Designing a minibinder against NusG

A tyrosine on a loop, with an isoleucine and a leucine nearby, marks a hydrophobic patch on the transcription termination/antitermination protein NusG of the Rhizobium/Agrobacterium group. We compare a ranked series of variants of an 85-residue minibinder modelled against this site. All structures and all gains or losses in binding are computed predictions, unconfirmed by measurement.

Target sequence: MTMQHRRNGISGEPIVIRPFAEFKQDKAINDKRIKIAHIGMAAKRIADDYPSLARWFCLRIVSGREFLVEEALKIAGVDALVPTRKGDKIMKRHRIIPAPTLPVLPGYVLVRCVPSPGAMVGLRRFERVIDVVGGAETPYRIPLKFVNKFIEKAEAGHYDHRTPDPADYHEGETVRVIDGPFASFPAKVVEVDAQRNRIKVDVNIFGRDTPVELDIAQIEKV

Starting binder: MTEFERVLEAILDSPDPLAALKAKAPELLRLIEEADPEESERRWKGIANIYYYLVGGSMGDPAEIEREHAAVMEALREAARRKRQ

In silico complex, binder last:
Amino acid sequence: MTMQHRRNGISGEPIVIRPFAEFKQDKAINDKRIKIAHIGMAAKRIADDYPSLARWFCLRIVSGREFLVEEALKIAGVDALVPTRKGDKIMKRHRIIPAPTLPVLPGYVLVRCVPSPGAMVGLRRFERVIDVVGGAETPYRIPLKFVNKFIEKAEAGHYDHRTPDPADYHEGETVRVIDGPFASFPAKVVEVDAQRNRIKVDVNIFGRDTPVELDIAQIEKV
Amino acid sequence: MTEFERVLEAILDSPDPLAALKAKAPELLRLIEEADPEESERRWKGIANIYYYLVGGSMGDPAEIEREHAAVMEALREAARRKRQ
């Protein structure tokens, strides 16, 4: 490489001309660099630098791995959040095990980033991430006020285990989500757990069924 | 949303953000130079951070980040001079 072969580009990236053998090795280095760049485009630092451009998204992940994925995202510098609730106390052979900490929204992790095609690719590169809700090309952007209210209610214990409420929902029934990240979307009842105040629904988001477990208080009859 | 943020949003939403950054370099430099010193510094450092991620740079070394800030500004100034010619 010589200085007279450097390209003065708009990007400020110096471009060097290299022999063919080094070109193969540089391809592998460039592939790794591109992978890091995609993850970096979802970085919290960018969202904090430009909060007016930052949006909230929902990642569908392998169910049961919510806290693991949240931590992996945070370590990589992504602004990630799993709102929590207290579950029911567990009786095991005459012992009371303290109420477990559970995700309010099992199978999902919330992320805040400045959206871009690279950021969406980067988020999907994480192990156990299945997809971005709404699809990576047109991801569902969660309104900020829905996220803030959801966090506040989770911290206040509104989704914690409690005595069963009266409920009259049946499998196949059409309902509307009125609370949480998916508020305003129609859904179809799949399964009701009245003793736990939980309901499994298929939420229709941009024409796609998204399986979600919700608190019964988060839906209403149509 | 400021004019700077609108330009930046367009760059980031592009299928090729590095090419878009190059194309909008004169506009970005104008908006950096027009701002008061504190905002100008924020804008300059924000662009340098984004450029660093676009080329796959490390997220962790402050000294390296500062060197990249200086390099990005020099490259943007050179690109803007070429566009004016």
């Amino acid at each position: 490489m010589t200085m007279q072969h450097r390209r003065n580009g708009i990007s400020g990236e110096p471009i060097v001309i290299r022999p063919f053998a080094e070109f193969k090795q540089d391809k592998a280095i460039n592939d790794k660099r591109i992978k890091i760049a995609h993850i970096g485009m979802a970085a919290k630092r960018i969202a904090d630098d430009y909060p007016s451009l930052a949006r909230w998204f929902c990642l569908r992940i392998v169910s049961g791995r919510e806290f693991l994925v949240e931590e992996a995202l945070k370590i990589a510098g992504v602004d990630a959040l799993v709102p929590t609730r207290k579950g029911d106390k567990i009786m095991k052979r005459h012992r009371i095990i303290p109420a477990p900490t559970l995700p309010v929204l099992p199978g999902y992790v919330l992320v805040r980033c400045v959206p871009s095609p690279g950021a969406m690719v980067g988020l999907r590169r994480f192990e156990r991430v299945i997809d971005v809700v709404g699809g990576a090309e047109t991801p569902y952007r969660i309104p900020l006020k829905f996220v803030n209210k959801f966090i506040e209610k989770a911290e206040a214990g509104h989704y914690d285990h409690r005595t069963p409420d009266p409920a009259d929902y049946h499998e196949g029934e059409t309902v509307r989500v009125i609370d949480g990240p998916f508020a305003s979307f129609p859904a179809k009842v799949v399964e009701v757990d009245a003793q736990r105040n939980r309901i499994k629904v298929d939420v229709n988001i941009f024409g796609r069924d998204t399986p979600v477990e919700l608190d019964i208080a988060q839906i209403e009859k149509v | 949303m400021t004019e700077f943020e609108r330009v930046l949003e367009a760059i980031l939403d592009s299928p090729d953000p590095l090419a878009a950054l190059k194309a909008k370099a004169p506009e970005l430099l104008r908006l950096i130079e027009e701002a008061d010193p504190e905002e100008s510094e924020r804008r300059w450092k924000g662009i340098a951070n984004i450029y660093y991620y676009l080329v796959g740079g490390s997220m962790g070394d402050p000294a390296e980040i500062e060197r990249e800030h200086a390099a990005v500004m020099e490259a943007l100034r050179e690109a803007a001079r070429r566009k004016r010619q």

At the start, binder helix 1 lies against target Tyr50, Ser52 and Leu53, while helix 3 reaches from target Tyr50 past Ile46 and Met41 to Arg33. Each design is made from, and compared with, the best one so far, called the parent sequence.

1. What do E5I and M59W do together? Binder Glu5, in helix 1, hydrogen-bonds to target Ser52, while loop residue Met59 has no steady partner. Result: The pair is predicted to diminish binding greatly and is dropped. No reliable bound arrangement emerges. Isoleucine cannot keep the side-chain hydrogen bond, which may matter, but the bulky tryptophan could also contribute.

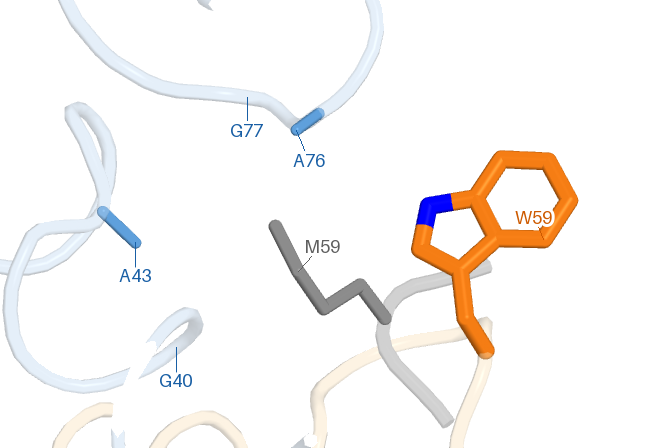
M59W overlaid on the parent pose near target Gly40, Ala43, Ala76 and Gly77, with the old side chain gray, the new one orange and target residues blue. Only one of the repeated predictions is pictured each time, with dashes for its possible hydrogen bonds; the text counts only contacts that most of the models share.

2. How does the binder take two larger side chains, A23F and I50W? Its Ala23, in helix 2, makes no lasting contact; Ile50, in helix 3, rests against target Ile46 and Tyr50. Result: Predicted binding diminishes sharply, so the parent sequence stays. The binder cannot be placed with confidence. Crowding is plausible, at the interface or within the binder.

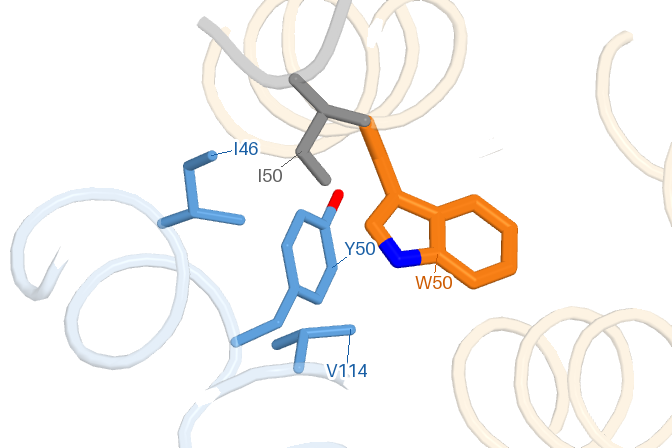
I50W with target Ile46, Tyr50 and Val114.

3. What follows from K22A? Binder Lys22, in helix 2, sits near target Arg7, another positive charge. Result: The mutation is predicted to diminish binding and is not kept. The bound arrangement becomes uncertain. Removing a like charge should ease repulsion, so the contacts do not explain this loss.

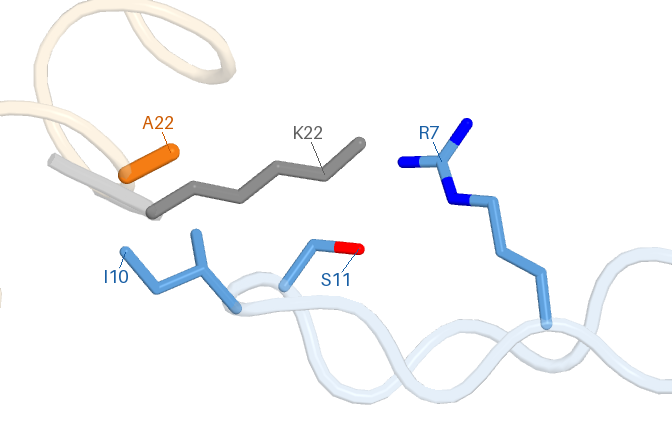
K22A overlaid on the parent pose near target Arg7, Ile10 and Ser11.

4. What about Y51H and G56P, both in helix 3? Binder Tyr51 has no steady target partner, and Gly56 grazes target Arg33, Ile36 and Ala37. Result: This design is predicted to diminish binding greatly and is set aside. It yields no convincing complex. Proline lacks a backbone NH and may distort the helix, though the histidine's effect cannot be separated out.

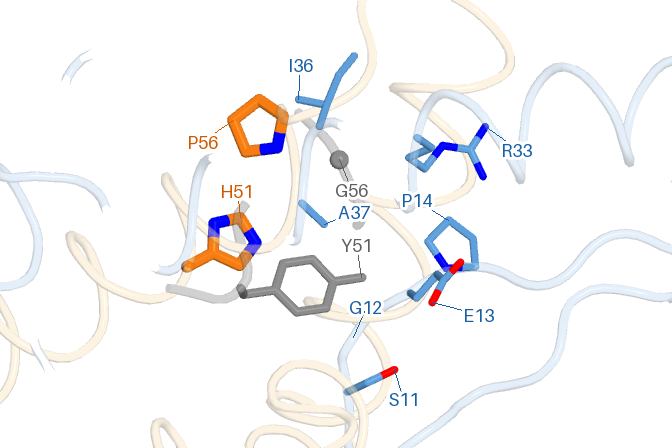
Y51H and G56P overlaid on the parent pose, with target Ser11 through Pro14, Arg33, Ile36 and Ala37.

5. What happens when D13Q exchanges an acid for a longer, neutral amide? Binder Asp13, in helix 1, only brushes target Pro117. Result: The mutation is predicted to boost binding greatly and enters the parent sequence. The binder shifts, and Gln13 hydrogen-bonds to the backbone of target Pro115. Glutamine probably suits this loop because it reaches farther and can donate a hydrogen bond to a carbonyl, which charged aspartate cannot.

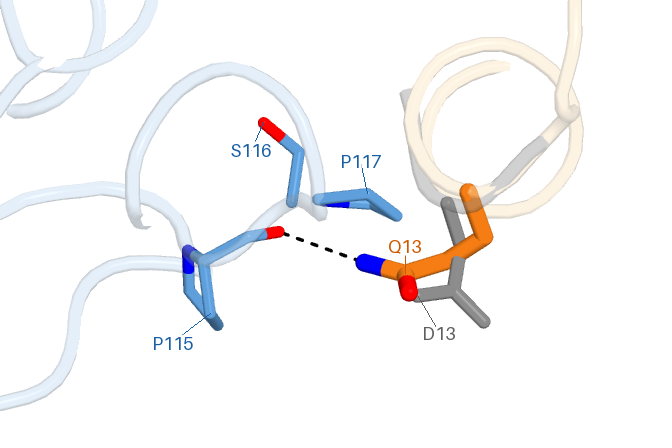
D13Q with target Pro115, Ser116 and Pro117.

6. What does the charge reversal E5K do? Binder Glu5 now leans on target Leu53 as well as hydrogen-bonding to Ser52. Result: Predicted binding diminishes steeply, and glutamate stays. No dependable pose is found. Both replacements of Glu5 remove a hydrogen-bond acceptor, suggesting that the serine favors one here.

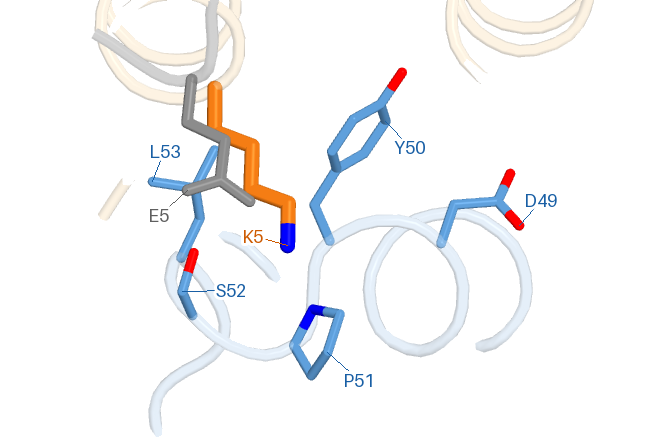
E5K overlaid on the parent pose beside target Asp49 through Leu53.

7. How does helix 4 respond to E64K and E68Y? Binder Glu64 has no regular contact, while Glu68 lies against target Phe20. Result: Together they are predicted to diminish binding, and neither is retained. The pose moves, Tyr68 merely skims target Ser11, and Lys64 finds no partner. Losing the Phe20 contact or changing the helix's charge could be responsible.

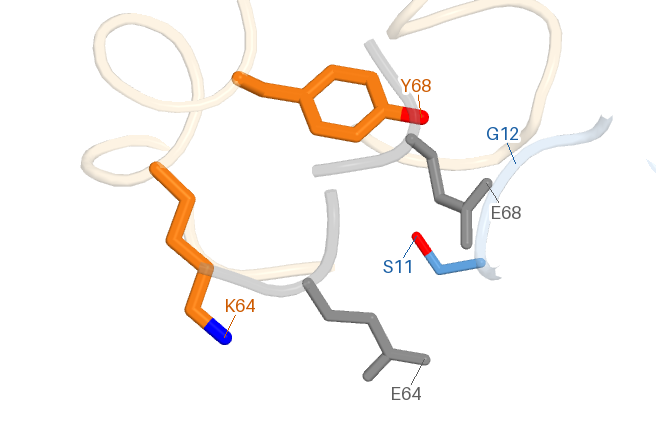
E68Y and E64K with target Ser11 and Gly12, the parent binder overlaid on the new pose.

8. Suppose we combine G56A and M59P: what changes? Binder Gly56, near the end of helix 3, lightly touches target Arg33, Ile36 and Ala37; Met59, in the following loop, now rests on target Lys32 and Ile36. Result: The pair is predicted to boost binding, and both carry forward. In a shifted pose, Ala56 forms a backbone hydrogen bond to target Arg33, and Pro59 grazes target Ile34. Binder Glu9 gains a salt bridge to target Arg55, while binder Pro17 and Tyr53 settle against target Pro117 and Ala37, respectively. The Gln13 hydrogen bond is lost, as is the packing of binder Asn49 on target Arg45 and binder Ile50 on target Ile46. Both mutations restrict backbone freedom and may steady this turn, but neither can be credited alone.

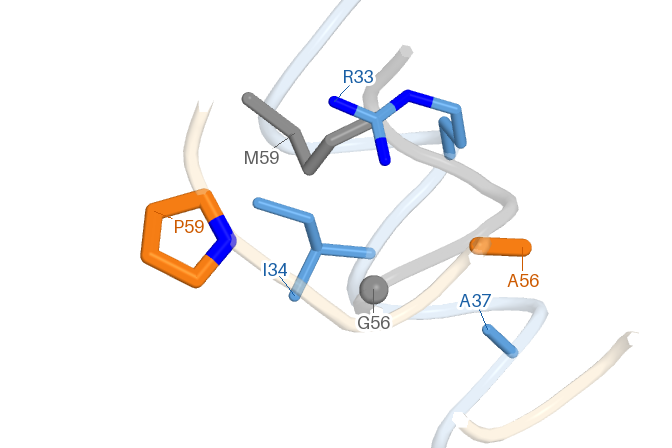
G56A and M59P with target Arg33, Ile34 and Ala37, the parent binder overlaid on the new pose.

9. What if Y53A trims a side chain in helix 3? Binder Tyr53 covers target Ala37, Gly40 and Met41. Result: The mutation is predicted to diminish binding greatly, so tyrosine remains. Ala53 keeps only the Met41 contact, although binder Gln13 regains its bond to target Pro115. A methyl group is probably too small to cover the surface that glycine leaves open on the target helix.

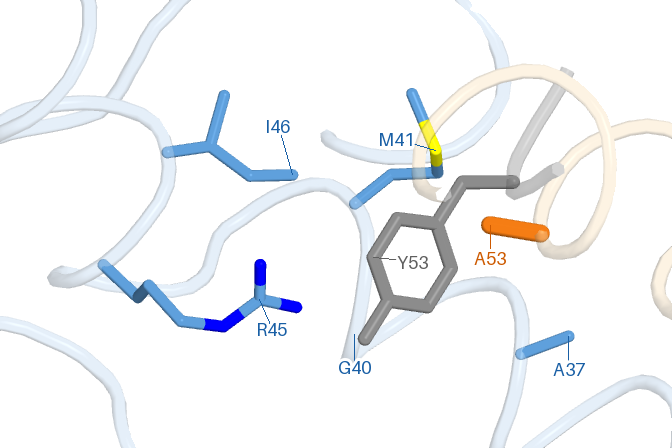
Y53A with target Ala37, Gly40, Met41, Arg45 and Ile46.

10. And Y53F, which removes just the hydroxyl from the ring covering target Ala37, Gly40 and Met41? Result: Predicted binding is essentially unchanged, and the parent sequence stands. Phe53 preserves those contacts and adds target Ile46, suggesting that the ring does the work and the hydroxyl is dispensable.

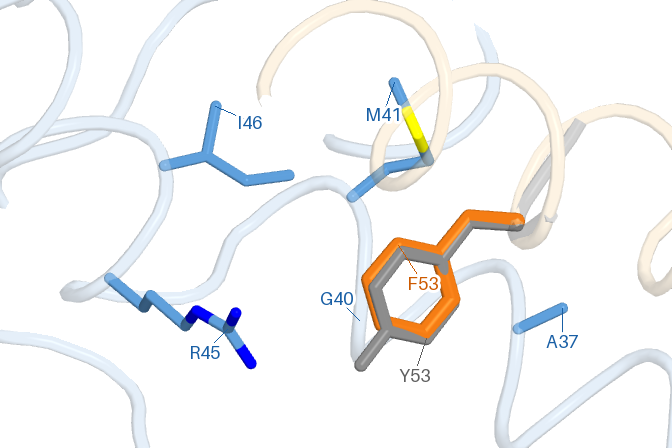
Y53F with target Ala37, Gly40, Met41, Arg45 and Ile46.

11. What does S40A do? Binder Ser40 lies in helix 3, without a steady target contact. Result: Binding is predicted to stay about level, and the mutation is not adopted. Ala40 also has no partner, which likely explains the indifference.

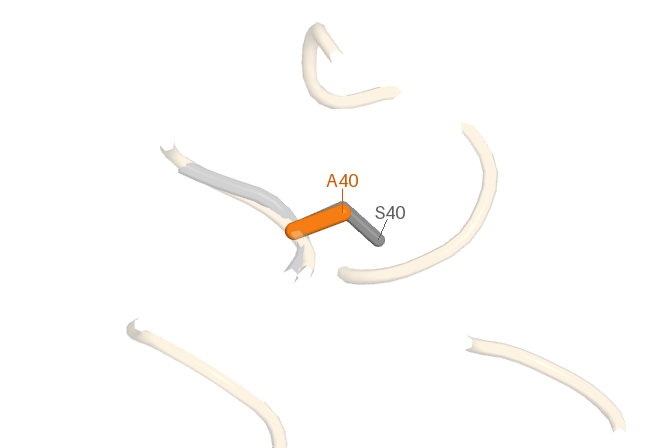
S40A with the parent binder overlaid on the new pose and no target residue close enough to draw.

12. How do I50W and G57S fare in helix 3? Binder Ile50 now only grazes target Met41, Ile46 and Tyr50; Gly57 brushes target Arg33, Ile34, Ala37 and His38. Result: They are predicted to diminish binding and are dropped. Trp50 presses against target Met41, Ile46, Tyr50 and Val114, while Ser57 makes only light contacts. Binder Gln13 bonds to target Pro115, and binder Pro62 meets target Arg33. However, binder Phe4, Glu9 and Pro17 lose their respective contacts with target Tyr50, Arg55 and Pro117. Added bulk at either position may buy local packing at the expense of the wider fit.

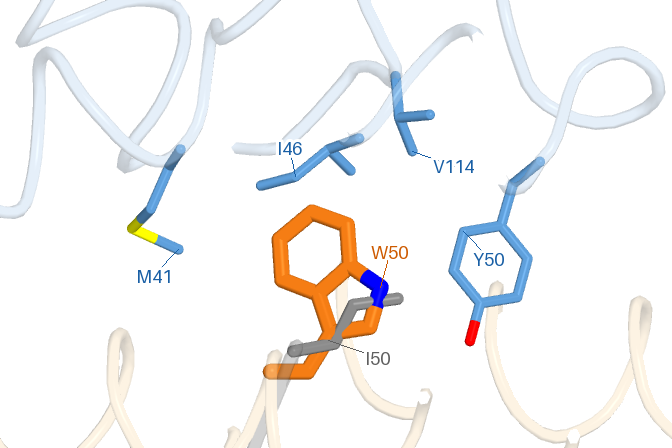
I50W with target Met41, Ile46, Tyr50 and Val114.

13. What should we expect from Y53S with I65V? Binder Tyr53 lies over target Ala37, Gly40 and Met41, and Ile65, in helix 4, just reaches target Arg33. Result: Predicted binding diminishes greatly, leaving the parent sequence in place. Ser53 hydrogen-bonds to target Arg45 and contacts Ile46; Val65 has no steady partner. The shifted binder gains hydrogen bonds to target Asp49 and Pro115, but loses the Arg55 salt bridge and packing by its own Leu8 and Pro17. As with alanine, a small residue at position 53 seems a poor substitute for the ring.

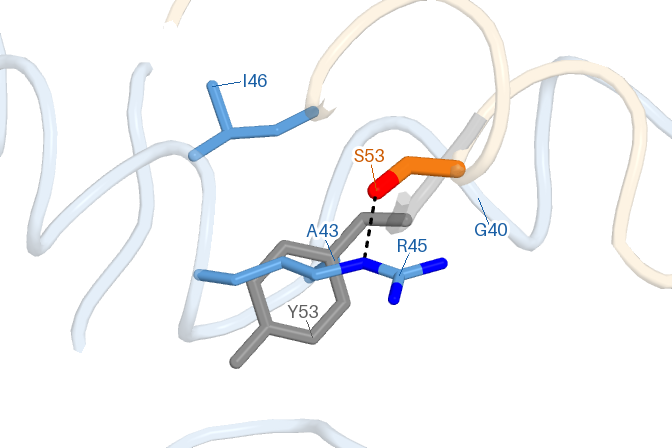
Y53S with target Gly40, Ala43, Arg45 and Ile46, the parent binder overlaid on the new pose.

14. Where do L8Y and S58K take us? Binder Leu8, in helix 1, nestles against target Tyr50 and Leu53, and loop residue Ser58 makes a backbone hydrogen bond to target Arg33. Result: The design is predicted to diminish binding sharply and is discarded. Those contacts persist, and binder Gln13 and Arg42 add bonds to the target backbone, so the contacts do not explain the loss. A cramped tyrosine or a lysine repelled by Arg33 is possible.

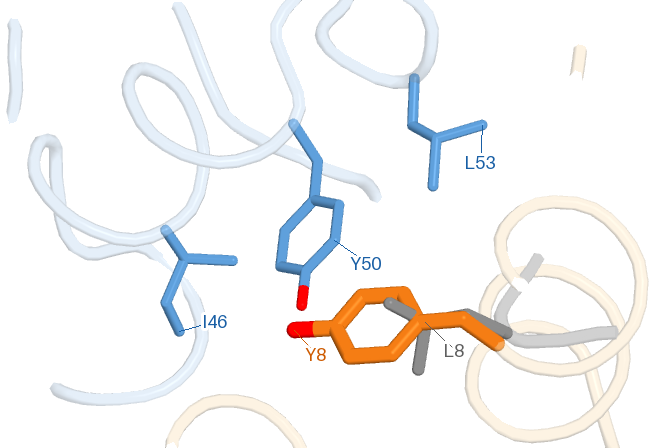
L8Y with target Ile46, Tyr50 and Leu53.

15. What happens when Y53M puts a flexible chain in place of the binder ring over target Ala37, Gly40 and Met41? Result: Little change in binding is predicted, and tyrosine is kept. Met53 lies against target Gly40, Met41 and Ile46. Taken together, the substitutions here suggest that hydrophobic bulk matters more than aromaticity.

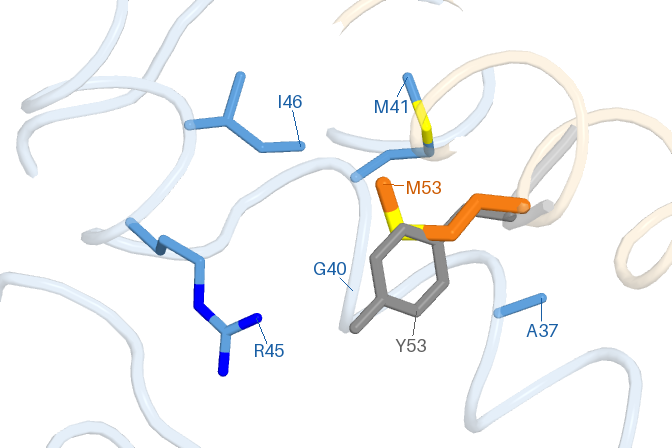
Y53M with target Ala37, Gly40, Met41, Arg45 and Ile46.

16. What comes of pairing N49T with I65V? Binder Asn49, in helix 3, now skims target Arg45 and Ile46, while Ile65 grazes target Arg33. Result: The pair is predicted to boost binding and joins the parent sequence. Neither new residue touches the target steadily. Elsewhere, binder Gln13 hydrogen-bonds to target Arg141, binder Gly57 makes a backbone hydrogen bond to target His38, and binder Pro62 rests on target Arg33. The benefit appears indirect, perhaps through closer seating, and cannot be assigned to either mutation.

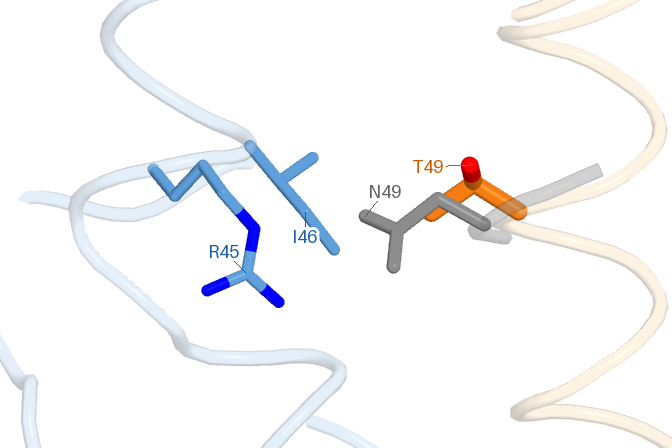
N49T with target Arg45 and Ile46.

17. How do L12V and P17I affect the fit? Binder Leu12, in helix 1, sits against target Ser116, and Pro17, in helix 2, now lightly touches target Pro117. Result: They are predicted to diminish binding greatly, and neither is kept. Both new residues only brush this stretch of the target. Binder Ile50 gains packing on target Met41, but the hydrogen bonds to target Arg141 and His38 disappear. Valine's shorter reach or the loss of proline's rigidity may unsettle the interface.

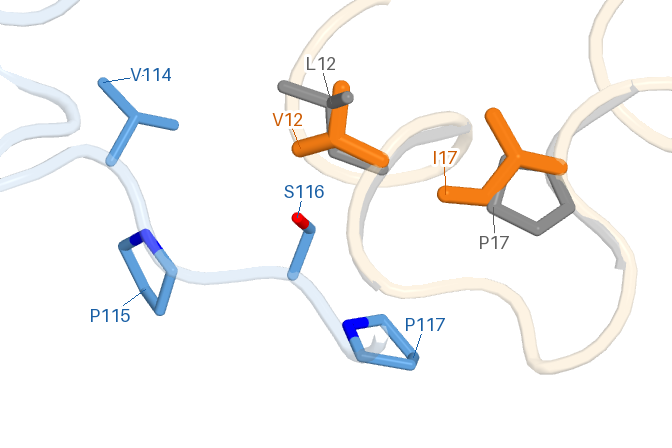
L12V and P17I with target Val114 through Pro117, the parent binder overlaid on the new pose.

The best overall is design 16, which carries D13Q, N49T, G56A, M59P and I65V. It is predicted to bind far better than the start, with a confidently modelled interface.

Final binder: MTEFERVLEAILQSPDPLAALKAKAPELLRLIEEADPEESERRWKGIATIYYYLVAGSPGDPAEVEREHAAVMEALREAARRKRQ

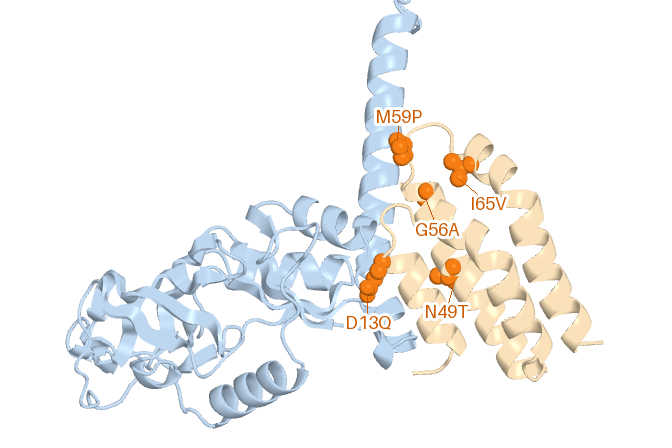
The final complex, with the target pale blue, the binder pale orange and side chains that differ from the start as orange spheres.

What, then, does NusG want from a binder? Along helix 1, the predictions favor nonpolar Met1, Phe4 and Leu8 over the target's Tyr50 and Leu53 patch, with binder Leu12 against target Ser116. Polar binder residues border this strip: Glu5 hydrogen-bonds to target Ser52, Glu9 pairs with target Arg55, and the long, neutral Gln13 reaches target Pro115 or Arg141.

In helix 3, they favor a large hydrophobic residue at binder position 53, with tyrosine, phenylalanine and methionine about equal over target Gly40 and Met41. Beyond it, the small binder residues Ala56, Gly57 and Ser58, followed by Pro59, make backbone hydrogen bonds with target Arg33 and His38, while binder Pro62 adds packing on Arg33.

The predictions argue against shrinking binder position 53, reversing the charge of Glu5 or replacing Lys22 with alanine. Paired mutations also cast less certain doubt on tryptophan at 50, proline at 56, tyrosine at 8 and valine at 12. Above all, they favor preserving the fit across the whole site, since a new contact can accompany weaker predicted binding.